Recognition of a Burkholderiales toxin by a nanobody

Target, a toxin from a Burkholderiales bacterium (possibly one domain of it): MKKITWDEQKNQILQIQRGICFEQVLEKIELGEILDRRVHPNLSKYPNQEIFIFEINNYICYVPFVENDTEVFLKTIIFSRKLNKEYENGHK

Starting nanobody: QVQLVESGGGSVQPGESLRLSCQASGRDSSISAFAWYRQAPGKQRELVARILLSGRITYGDSAWGRFTISRDNTRNTVYLQMTSLNVEDTAVYYCNGIVVSSRLGIGREEYWGRGTQVTVSS

Co-folded model of the target and the binder:
């Protein structure tokens, strides 16, 4: 498994503002609990990013990331009303 | 393909200690999550402890601070140090390993050992 990394200052901001952290994402990745992997929905702004989709604390979120041969760098954690509606309608 | 082989089981008296080991072998045997489960006669299999590649540990209710899980990533081995054993700890102990693909989100494989018997009797 590639090394999973992130910006620790961003991680601290996520903890303060949203009560969530990249360590929770890392746990899901290590357990193989990724719901889906997609290209970033905003290709014009983020042409080289993909997203992971997770369920964390009973909420659906997505995590944009970039990847090279040795690392996966997590950018942020985003709660999306659109994605939560998608998964409420029976998407497994 | 990964094989998990447990060792260290046996019969002991109450109050004694045992150390279980489980070694992963085979191609692509980098285990992202190791766990120990146990199953006593007539009971459901339950989590005893899990250790992630990051080092994060989860203990099941049955461990009660008496058990310690650790891993040696250079040997692809997980350990369960069990102390202060009592009769309720009698069970088959199973090693569990999760392998995730290097391309995350593509594949997840779960492997089980055959189990090792632990018997605690006076």
């Amino acid at each position: 498994m590639k090394k999973i990394t992130w910006d620790e200052q961003k991680n601290q901001i996520l903890q303060i503002q949203r009560g969530i952290c990249f360590e929770q994402v890392l746990e899901k990745i290590e357990l193989g609990e990724i719901l889906d992997r997609r290209v970033h929905p905003n290709l014009s702004k983020y042409p080289n990013q993909e997203i992971f989709i997770f369920e964390i604390n009973n909420y659906i979120c997505y995590v944009p990331f970039v990847e090279n041969d040795t690392e996966v760098f997590l950018k942020t954690i985003i709660f999306s009303r659109k994605l939560n509606k998608e998964y409420e309608n029976g998407h497994k | 393909q990964v094989q998990l082989v447990e060792s260290g089981g046996g019969s002991v008296q109450p109050g004694e200690s045992l150390r279980l080991s489980c070694q992963a072998s085979g191609r692509d045997s980098s285990i992202s999550a190791f766990a120990w489960y146990r199953q006593a006669p007539g009971k459901q299999r339950e989590l005893v402890a899990r250790i992630l590649l990051s080092g994060r540990i989860t203990y099941g209710d049955s461990a009660w601070g008496r058990f310690t899980i650790s891993r040696d990533n250079t040997r692809n081995t997980v350990y369960l140090q069990m102390t202060s054993l009592n009769v309720e700890d009698t069970a088959v102990y199973y090693c569990n390993g999760i392998v995730v693909s290097s391309r995350l989100g593509i594949g997840r494989e779960e492997y089980w050992g055959r189990g090792t018997q632990v018997t605690v009797s006076s």

The site spanned the target's helical Glu27 to Leu31, its N-terminus, and strand residues Arg37, Glu50 and Phe52. The nanobody's CDR1 and CDR2 met the helix, while CDR3 reached from there to the N-terminus and strands. Numbering is sequential along each chain rather than by an antibody scheme, and all mutations are in the binder. Structures and binding effects alike were computed, not measured.

1. Scoring Ala33Leu, Leu53Ile and Leu104Tyr suggested far poorer binding than the starting design, the current lead. Binder Leu104 had rested against target Met1, Ile29 and Phe52, while Ala33 had only grazed the helix. Larger side chains may have crowded these places, but no reliable pose emerged to show it.

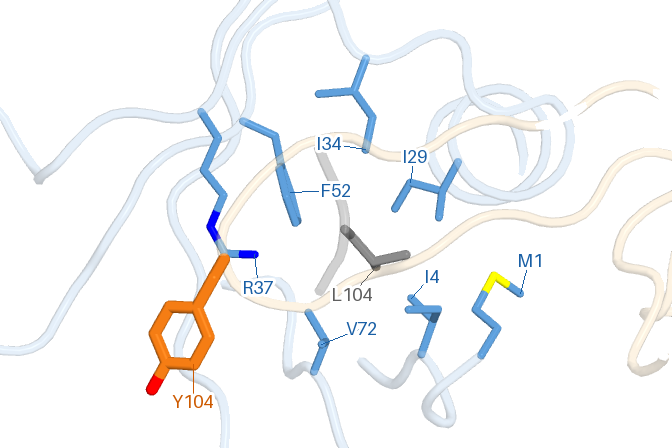
Leu104Tyr laid onto the earlier pose near target Met1, Ile29 and Phe52, with the old side chain gray, the new one orange and target residues blue. Each close-up shows one of several predicted models, with close polar atoms joined by dashes; some don't hold up in repeat predictions, and the text doesn't count them.

2. With Arg56Tyr, Ile98Leu and Leu104Met, predicted binding dropped sharply, and the model could not place the binder with confidence. Tyrosine could not reproduce the salt bridge from binder Arg56 to target Glu27. The other mutations reshaped hydrophobic side chains that had touched target Leu31 and Phe52, so no single cause stood out.

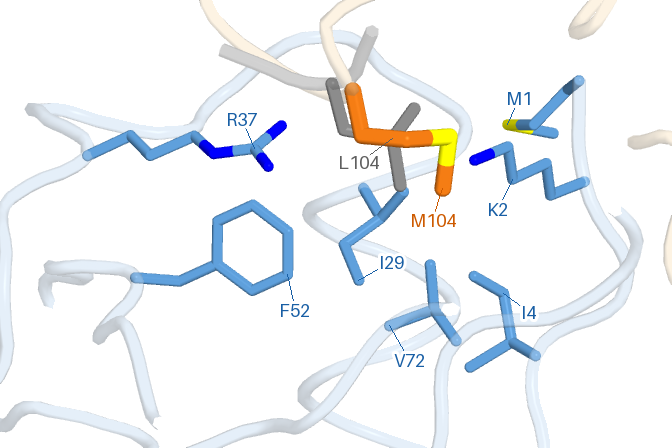
Leu104Met near target Met1, Ile29 and Phe52.

3. When Ala33Phe, Ser102Tyr and Arg103Ser were introduced, binding was predicted to weaken greatly. The binder gained aromatic bulk and gave up Arg103, which had paired with target Glu50. Either could have mattered, since the resulting pose was too uncertain to interpret.

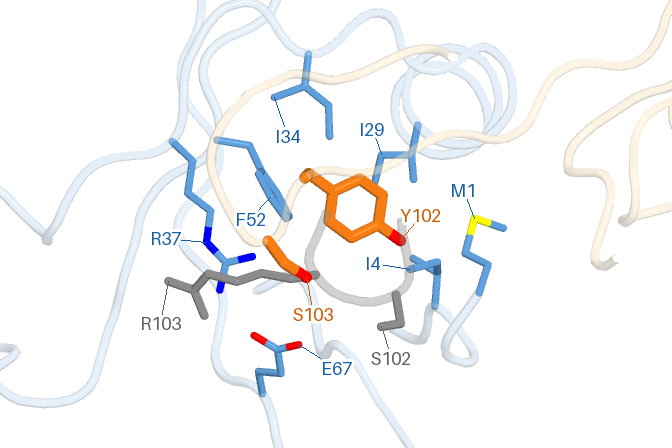
Ser102Tyr and Arg103Ser laid onto the earlier pose near target Met1, Arg37 and Glu67.

4. Leu52Thr, Ser102Glu and Leu104Pro probably left the binder holding the target more tightly, by the model's account, and this variant became the current lead. In CDR2, Thr52 supplied a hydrogen bond to target Glu30 that leucine could not make. In CDR3, where serine had made no steady contact, Glu102 lay along target Met1 and Lys2 and hydrogen-bonded to their backbone. Binder Pro104 nestled against target Ile29, Phe52 and Val72, keeping the backbone bond to Arg37, and binder Arg103 added a salt bridge to target Glu67. Better polar pairing and a stiffer loop may both have contributed.

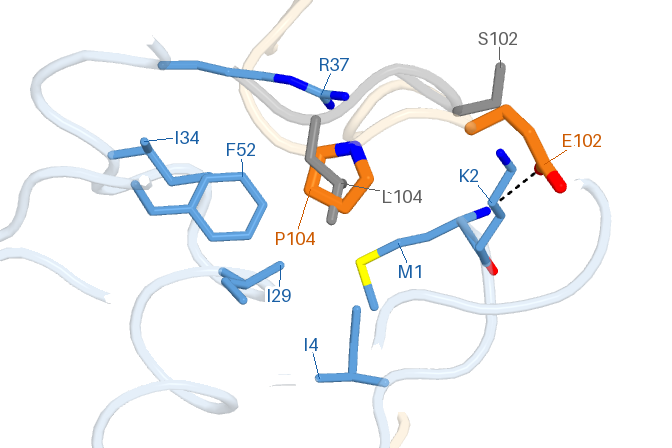
Leu104Pro and Ser102Glu near target Met1, Lys2, Ile29 and Phe52.

5. As a result of Asp28Asn, Arg56Ser and Glu109Tyr, computed affinity fell far below that of the current lead. Binder Ser56 replaced the salt bridge to target Glu27 with a hydrogen bond. Positions 28 and 109 made no steady target contact before or after, yet binder Ile98 lost target Leu31, and binder Val100 and Glu102 lost contacts with target Met1. An indirect disturbance of CDR3 was possible.

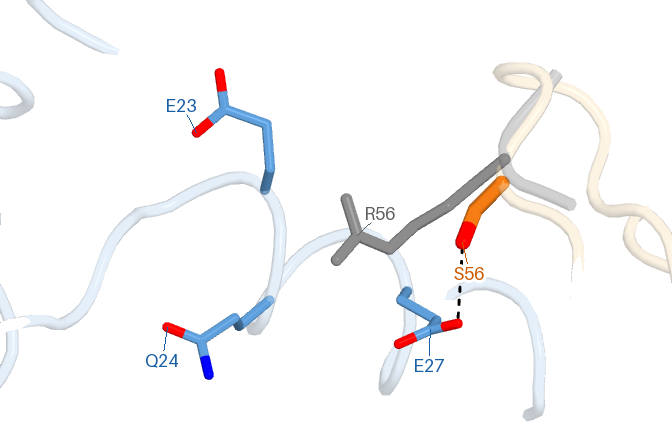
Arg56Ser near target Glu23, Gln24 and Glu27.

6. Scoring Thr58Leu, Arg103Glu and Pro104Val suggested poorer binding. Reversing the charge at binder position 103 removed the salt bridges to target Glu50 and Glu67, which plausibly outweighed any relief from repulsion by target Lys2 and Arg37. Binder Val104 did not reach target Val72, and Leu58 found no steady partner. A new salt bridge from binder Arg50 to target Glu27 did not make up the difference.

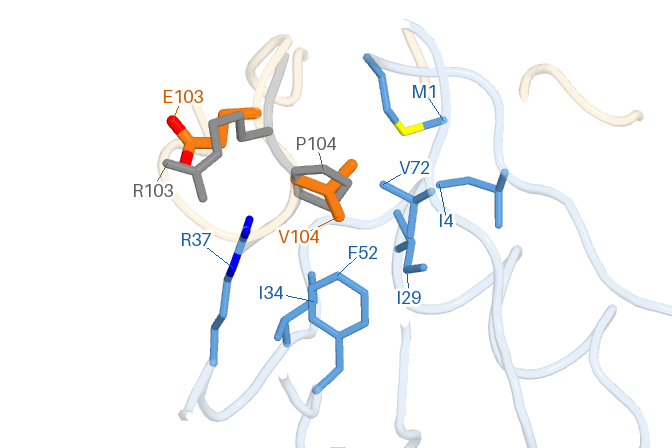
Pro104Val and Arg103Glu near target Ile29, Arg37, Phe52 and Val72.

7. With Ala33Met, Thr58Ile and Val100Leu, modelled binding dropped steeply and no dependable pose remained. Binder Val100 had touched target Met1, and Ala33 had sat at the edge of target Glu30 and Leu31. Leucine, phenylalanine and now methionine at position 33 had all accompanied a lost pose, suggesting little room there, although none was tested alone.

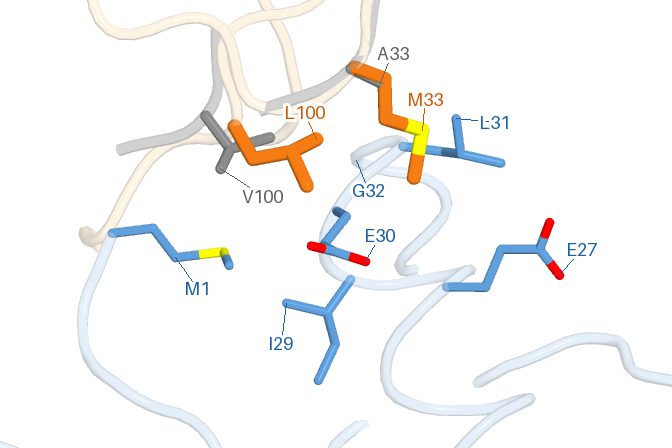
Val100Leu and Ala33Met laid onto the earlier pose near target Met1, Glu30 and Leu31.

8. When Ser54Pro, Thr58Ile and Ser101Ala were introduced, binding was expected to weaken. Binder Ser54 had hydrogen-bonded to target Glu30 through both backbone and side chain. Proline, lacking an amide hydrogen and a hydroxyl, could do neither, and the backbone bond from neighboring Leu53 also disappeared. This likely cost more than was gained by binder Ile58 touching target Glu27 or binder Arg56 pairing with Glu30. Binder Ala101, like serine, only brushed target Met1.

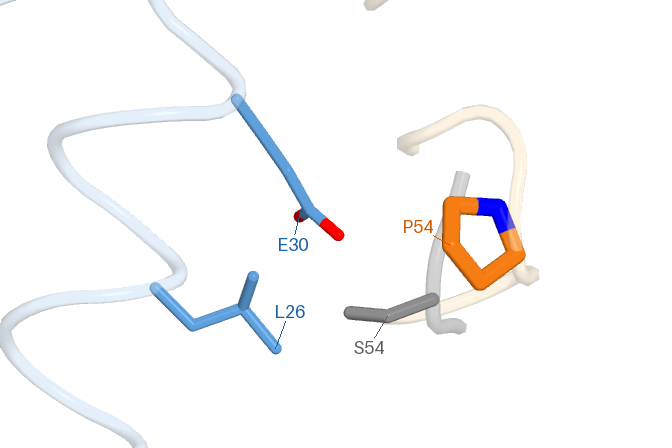
Ser54Pro near target Leu26 and Glu30.

9. Ser32Tyr, Thr52Asn and Arg56Lys probably left the binder gripping far less tightly, according to the model, which found no convincing pose. Binder Ser32 and Thr52 had both hydrogen-bonded to target Glu30, and their larger replacements may not have fitted around it. Lysine preserved the binder's charge at position 56, though not arginine's shape.

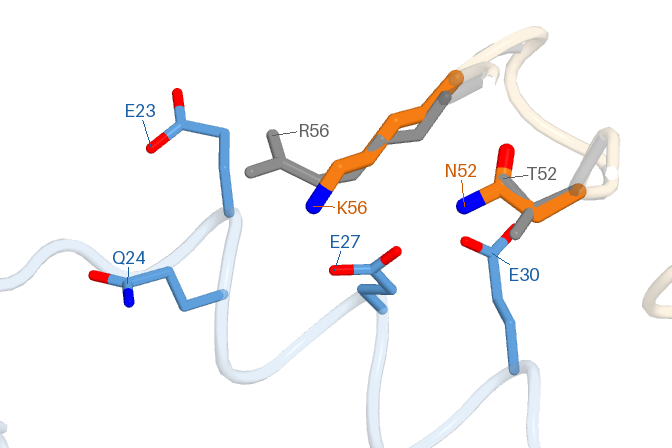
Arg56Lys and Thr52Asn laid onto the earlier pose near target Glu27 and Glu30.

10. As a result of Ser32Arg, Glu102Gln and Gly105Phe, predicted affinity decreased greatly. The binder acquired a long side chain against target Glu30, lost a negative charge beside the target's N-terminus, and exchanged a flexible glycine near target Ile34 for a ring. With the pose unresolved, these effects could not be separated.

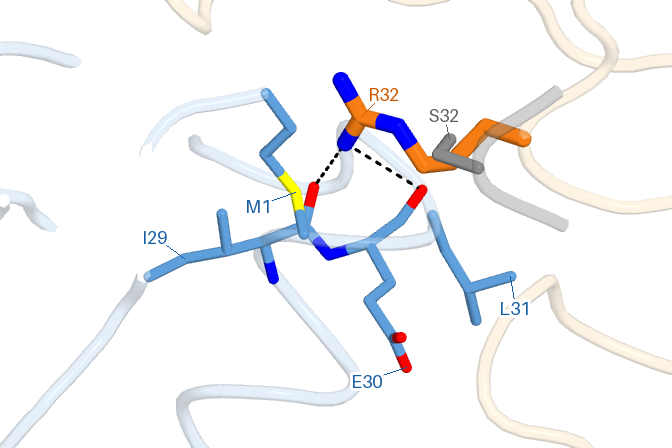
Ser32Arg near target Met1, Ile29, Glu30 and Leu31.

11. Scoring Ser32Thr, Ser54Ala and Glu102Ser suggested weaker binding. Binder Thr32 preserved the bond to the backbone of target Glu30, but Ala54, while touching target Leu26, kept only its own backbone bond to Glu30. Binder Ser102 retained the backbone pairing with target Lys2 but lost the bond to Met1 and the packing against both. The missing hydroxyl and the shortened reach were plausible causes.

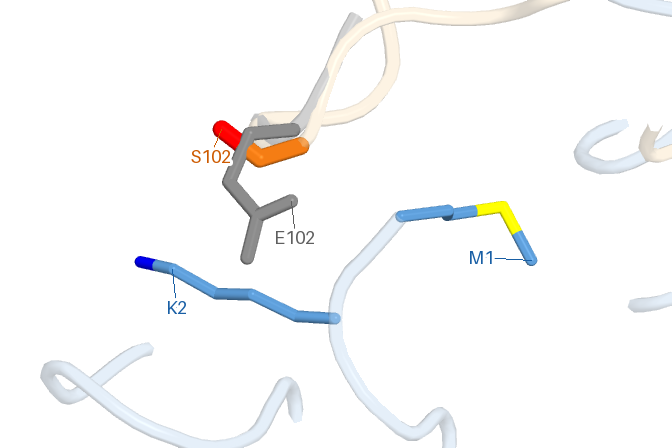
Glu102Ser near target Met1 and Lys2.

12. With Ser32Asp, Arg50Ser and Arg108Tyr, binding fell heavily in the model, leaving no trustworthy pose. Binder Arg50 had leaned on target Leu31, and Arg108 had hydrogen-bonded to that residue's backbone. Removing these arginines while adding an aspartate near target Glu30 probably suited the acidic helix poorly.

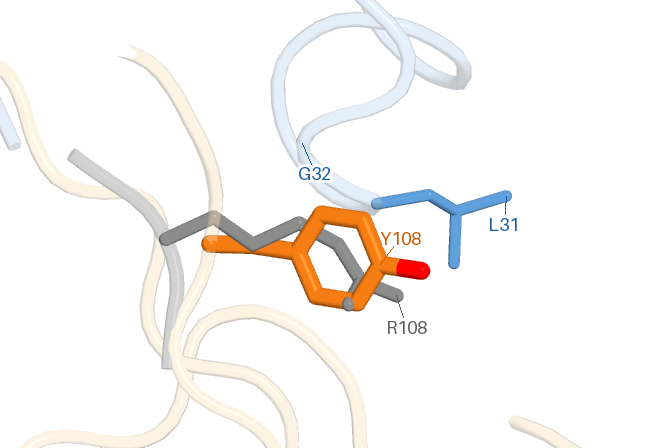
Arg108Tyr laid onto the earlier pose near target Leu31 and Gly32.

13. When Arg56Ser, Thr58Lys and Ile106Leu were introduced, binding was predicted to improve, and this variant became the current lead. Binder Ser56 hydrogen-bonded to target Glu27, while binder Arg50 took over the salt bridge. Binder Leu106 settled against target Arg37, which isoleucine had only skimmed, and binder Thr52 gained contact with target Leu31. Binder Lys58 had no steady partner, though its charge may have complemented the helix from a distance. Arg56Ser had also appeared in variant 5, so its value evidently could not be judged apart from the accompanying mutations.

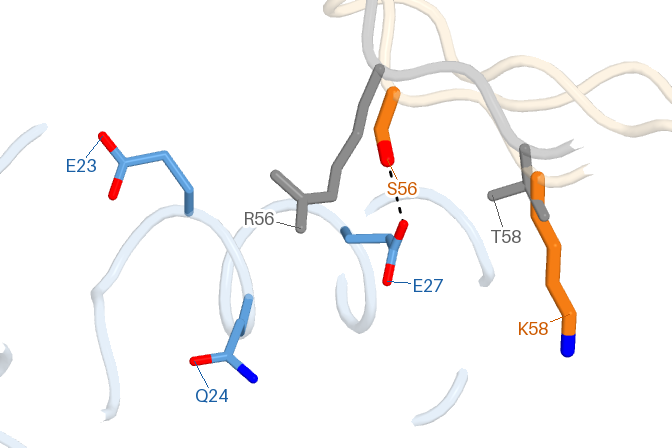
Arg56Ser and Thr58Lys near target Glu23, Gln24 and Glu27.

14. Leu53Ile, Ser54Gly and Leu106Trp probably left the binder less tightly bound, as modelled. Binder Trp106 spread over a broad patch including target Ile4, Ile29, Ile34, Phe52 and Val72, but the pose shifted. Binder Glu102 lost its backbone pairing with target Lys2, and positions 53 and 54 each gave up a hydrogen bond to target Glu30. The extra hydrophobic contact apparently did not repay these losses.

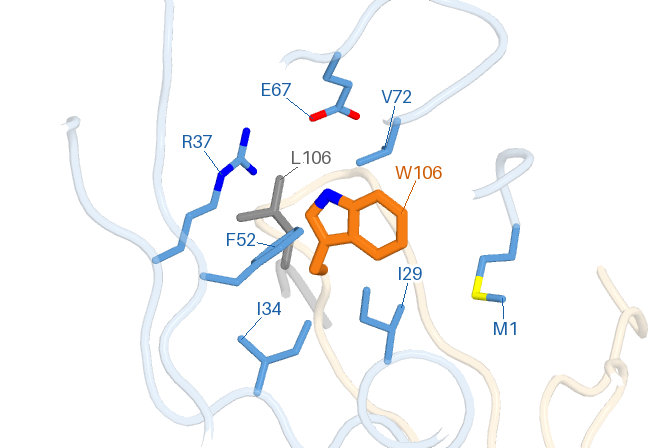
Leu106Trp near target Ile29, Ile34, Arg37, Phe52 and Val72.

15. As a result of Ser56Lys, Val100Thr and Ser101Asn, computed affinity decreased. Binder Lys56 touched target Glu27 but formed neither a hydrogen bond nor a salt bridge, despite its complementary charge. Binder Thr100 still met target Met1, whereas Asn101 had no steady contact. Binder Glu102 traded its original bonds at the N-terminus for other contacts with target Lys2, Arg37 and Phe52, perhaps a less favorable arrangement.

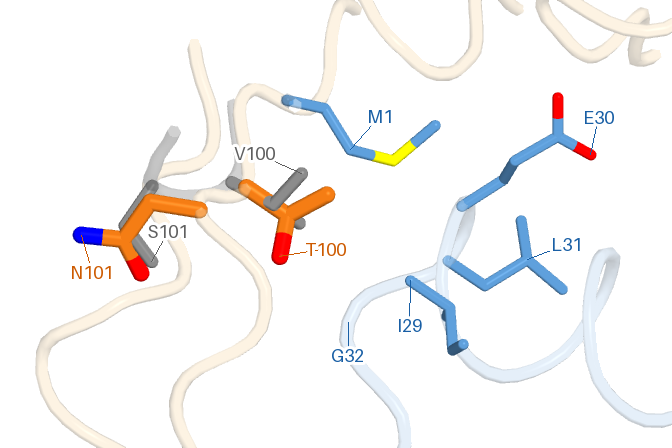
Val100Thr and Ser101Asn near target Met1, Ile29 and Glu30.

16. Scoring Ser32Gly, Arg50His and Ser56His suggested much poorer binding. Binder Gly32 lost the hydrogen bond to target Glu30. His50, shorter than arginine and largely neutral, kept its contact with target Leu31 but lost the salt bridge to Glu27, which binder His56 scarcely reached. The helix was thus stripped of polar partners, a likely reason for the decline.

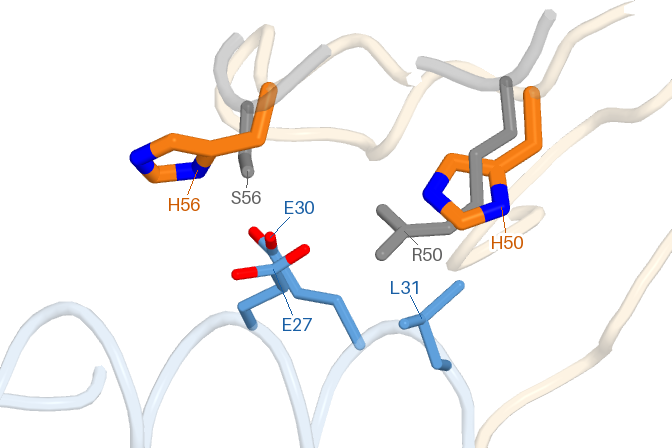
Arg50His and Ser56His near target Glu27, Glu30 and Leu31.

17. With Thr52Ser, Glu102Asp and Arg108Ile, predicted binding dropped markedly, and the binder's placement became uncertain. Serine lacked threonine's methyl group beside target Leu31, aspartate shortened the reach toward target Met1, and isoleucine had no side-chain donor for the backbone of Leu31. Which loss mattered most remained unknown.

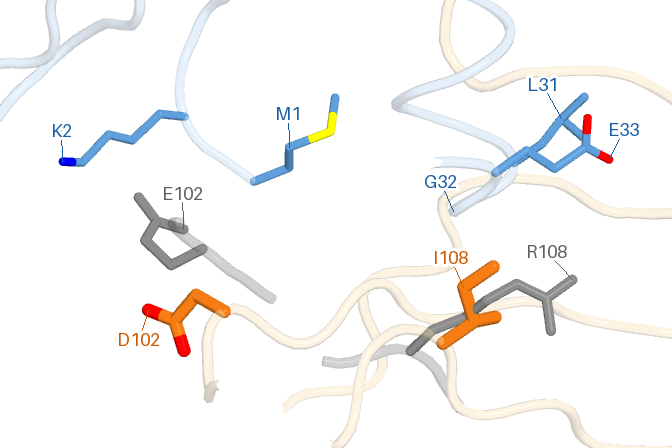
Arg108Ile and Glu102Asp laid onto the earlier pose near target Met1, Lys2, Leu31 and Gly32.

Variant 13 was the best overall, with a confidently modelled interface and far better predicted binding than the start. It carried Leu52Thr, Ser102Glu and Leu104Pro from variant 4, together with Arg56Ser, Thr58Lys and Ile106Leu.

Final nanobody: QVQLVESGGGSVQPGESLRLSCQASGRDSSISAFAWYRQAPGKQRELVARITLSGSIKYGDSAWGRFTISRDNTRNTVYLQMTSLNVEDTAVYYCNGIVVSERPGLGREEYWGRGTQVTVSS

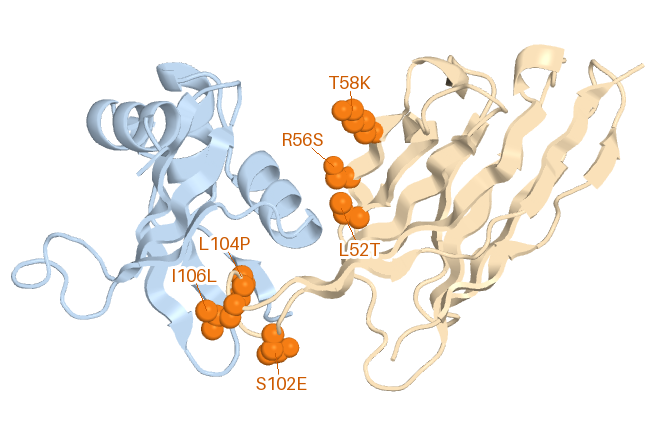
The whole final complex, with the target pale blue, the binder pale orange and side chains that differ from the start as orange spheres.

Because mutations always came in groups, the preferences that emerged were inferences. At the target's helix, the predictions favored small hydroxyl-bearing residues around Glu30 (binder Ser32, Thr52 and Ser54), supported by backbone bonds from positions 53 and 54. Target Glu27 was best served by binder Arg50 with Ser56, and target Leu31 by packing from binder Ile98 and a hydrogen bond from Arg108.

In the binder's CDR3, the predictions favored Val100 and Glu102 along the target's N-terminus, and a positive Arg103 for target Glu50 and Glu67. They also favored a compact Pro104 against target Ile29, Phe52 and Val72, and a medium-sized Leu106 on target Arg37. They argued against bulk at binder positions 32 and 33, loss of the hydroxyl at 54, removal of the arginines at 50, 103 and 108, and enlarging hydrophobic contact at the expense of existing hydrogen bonds.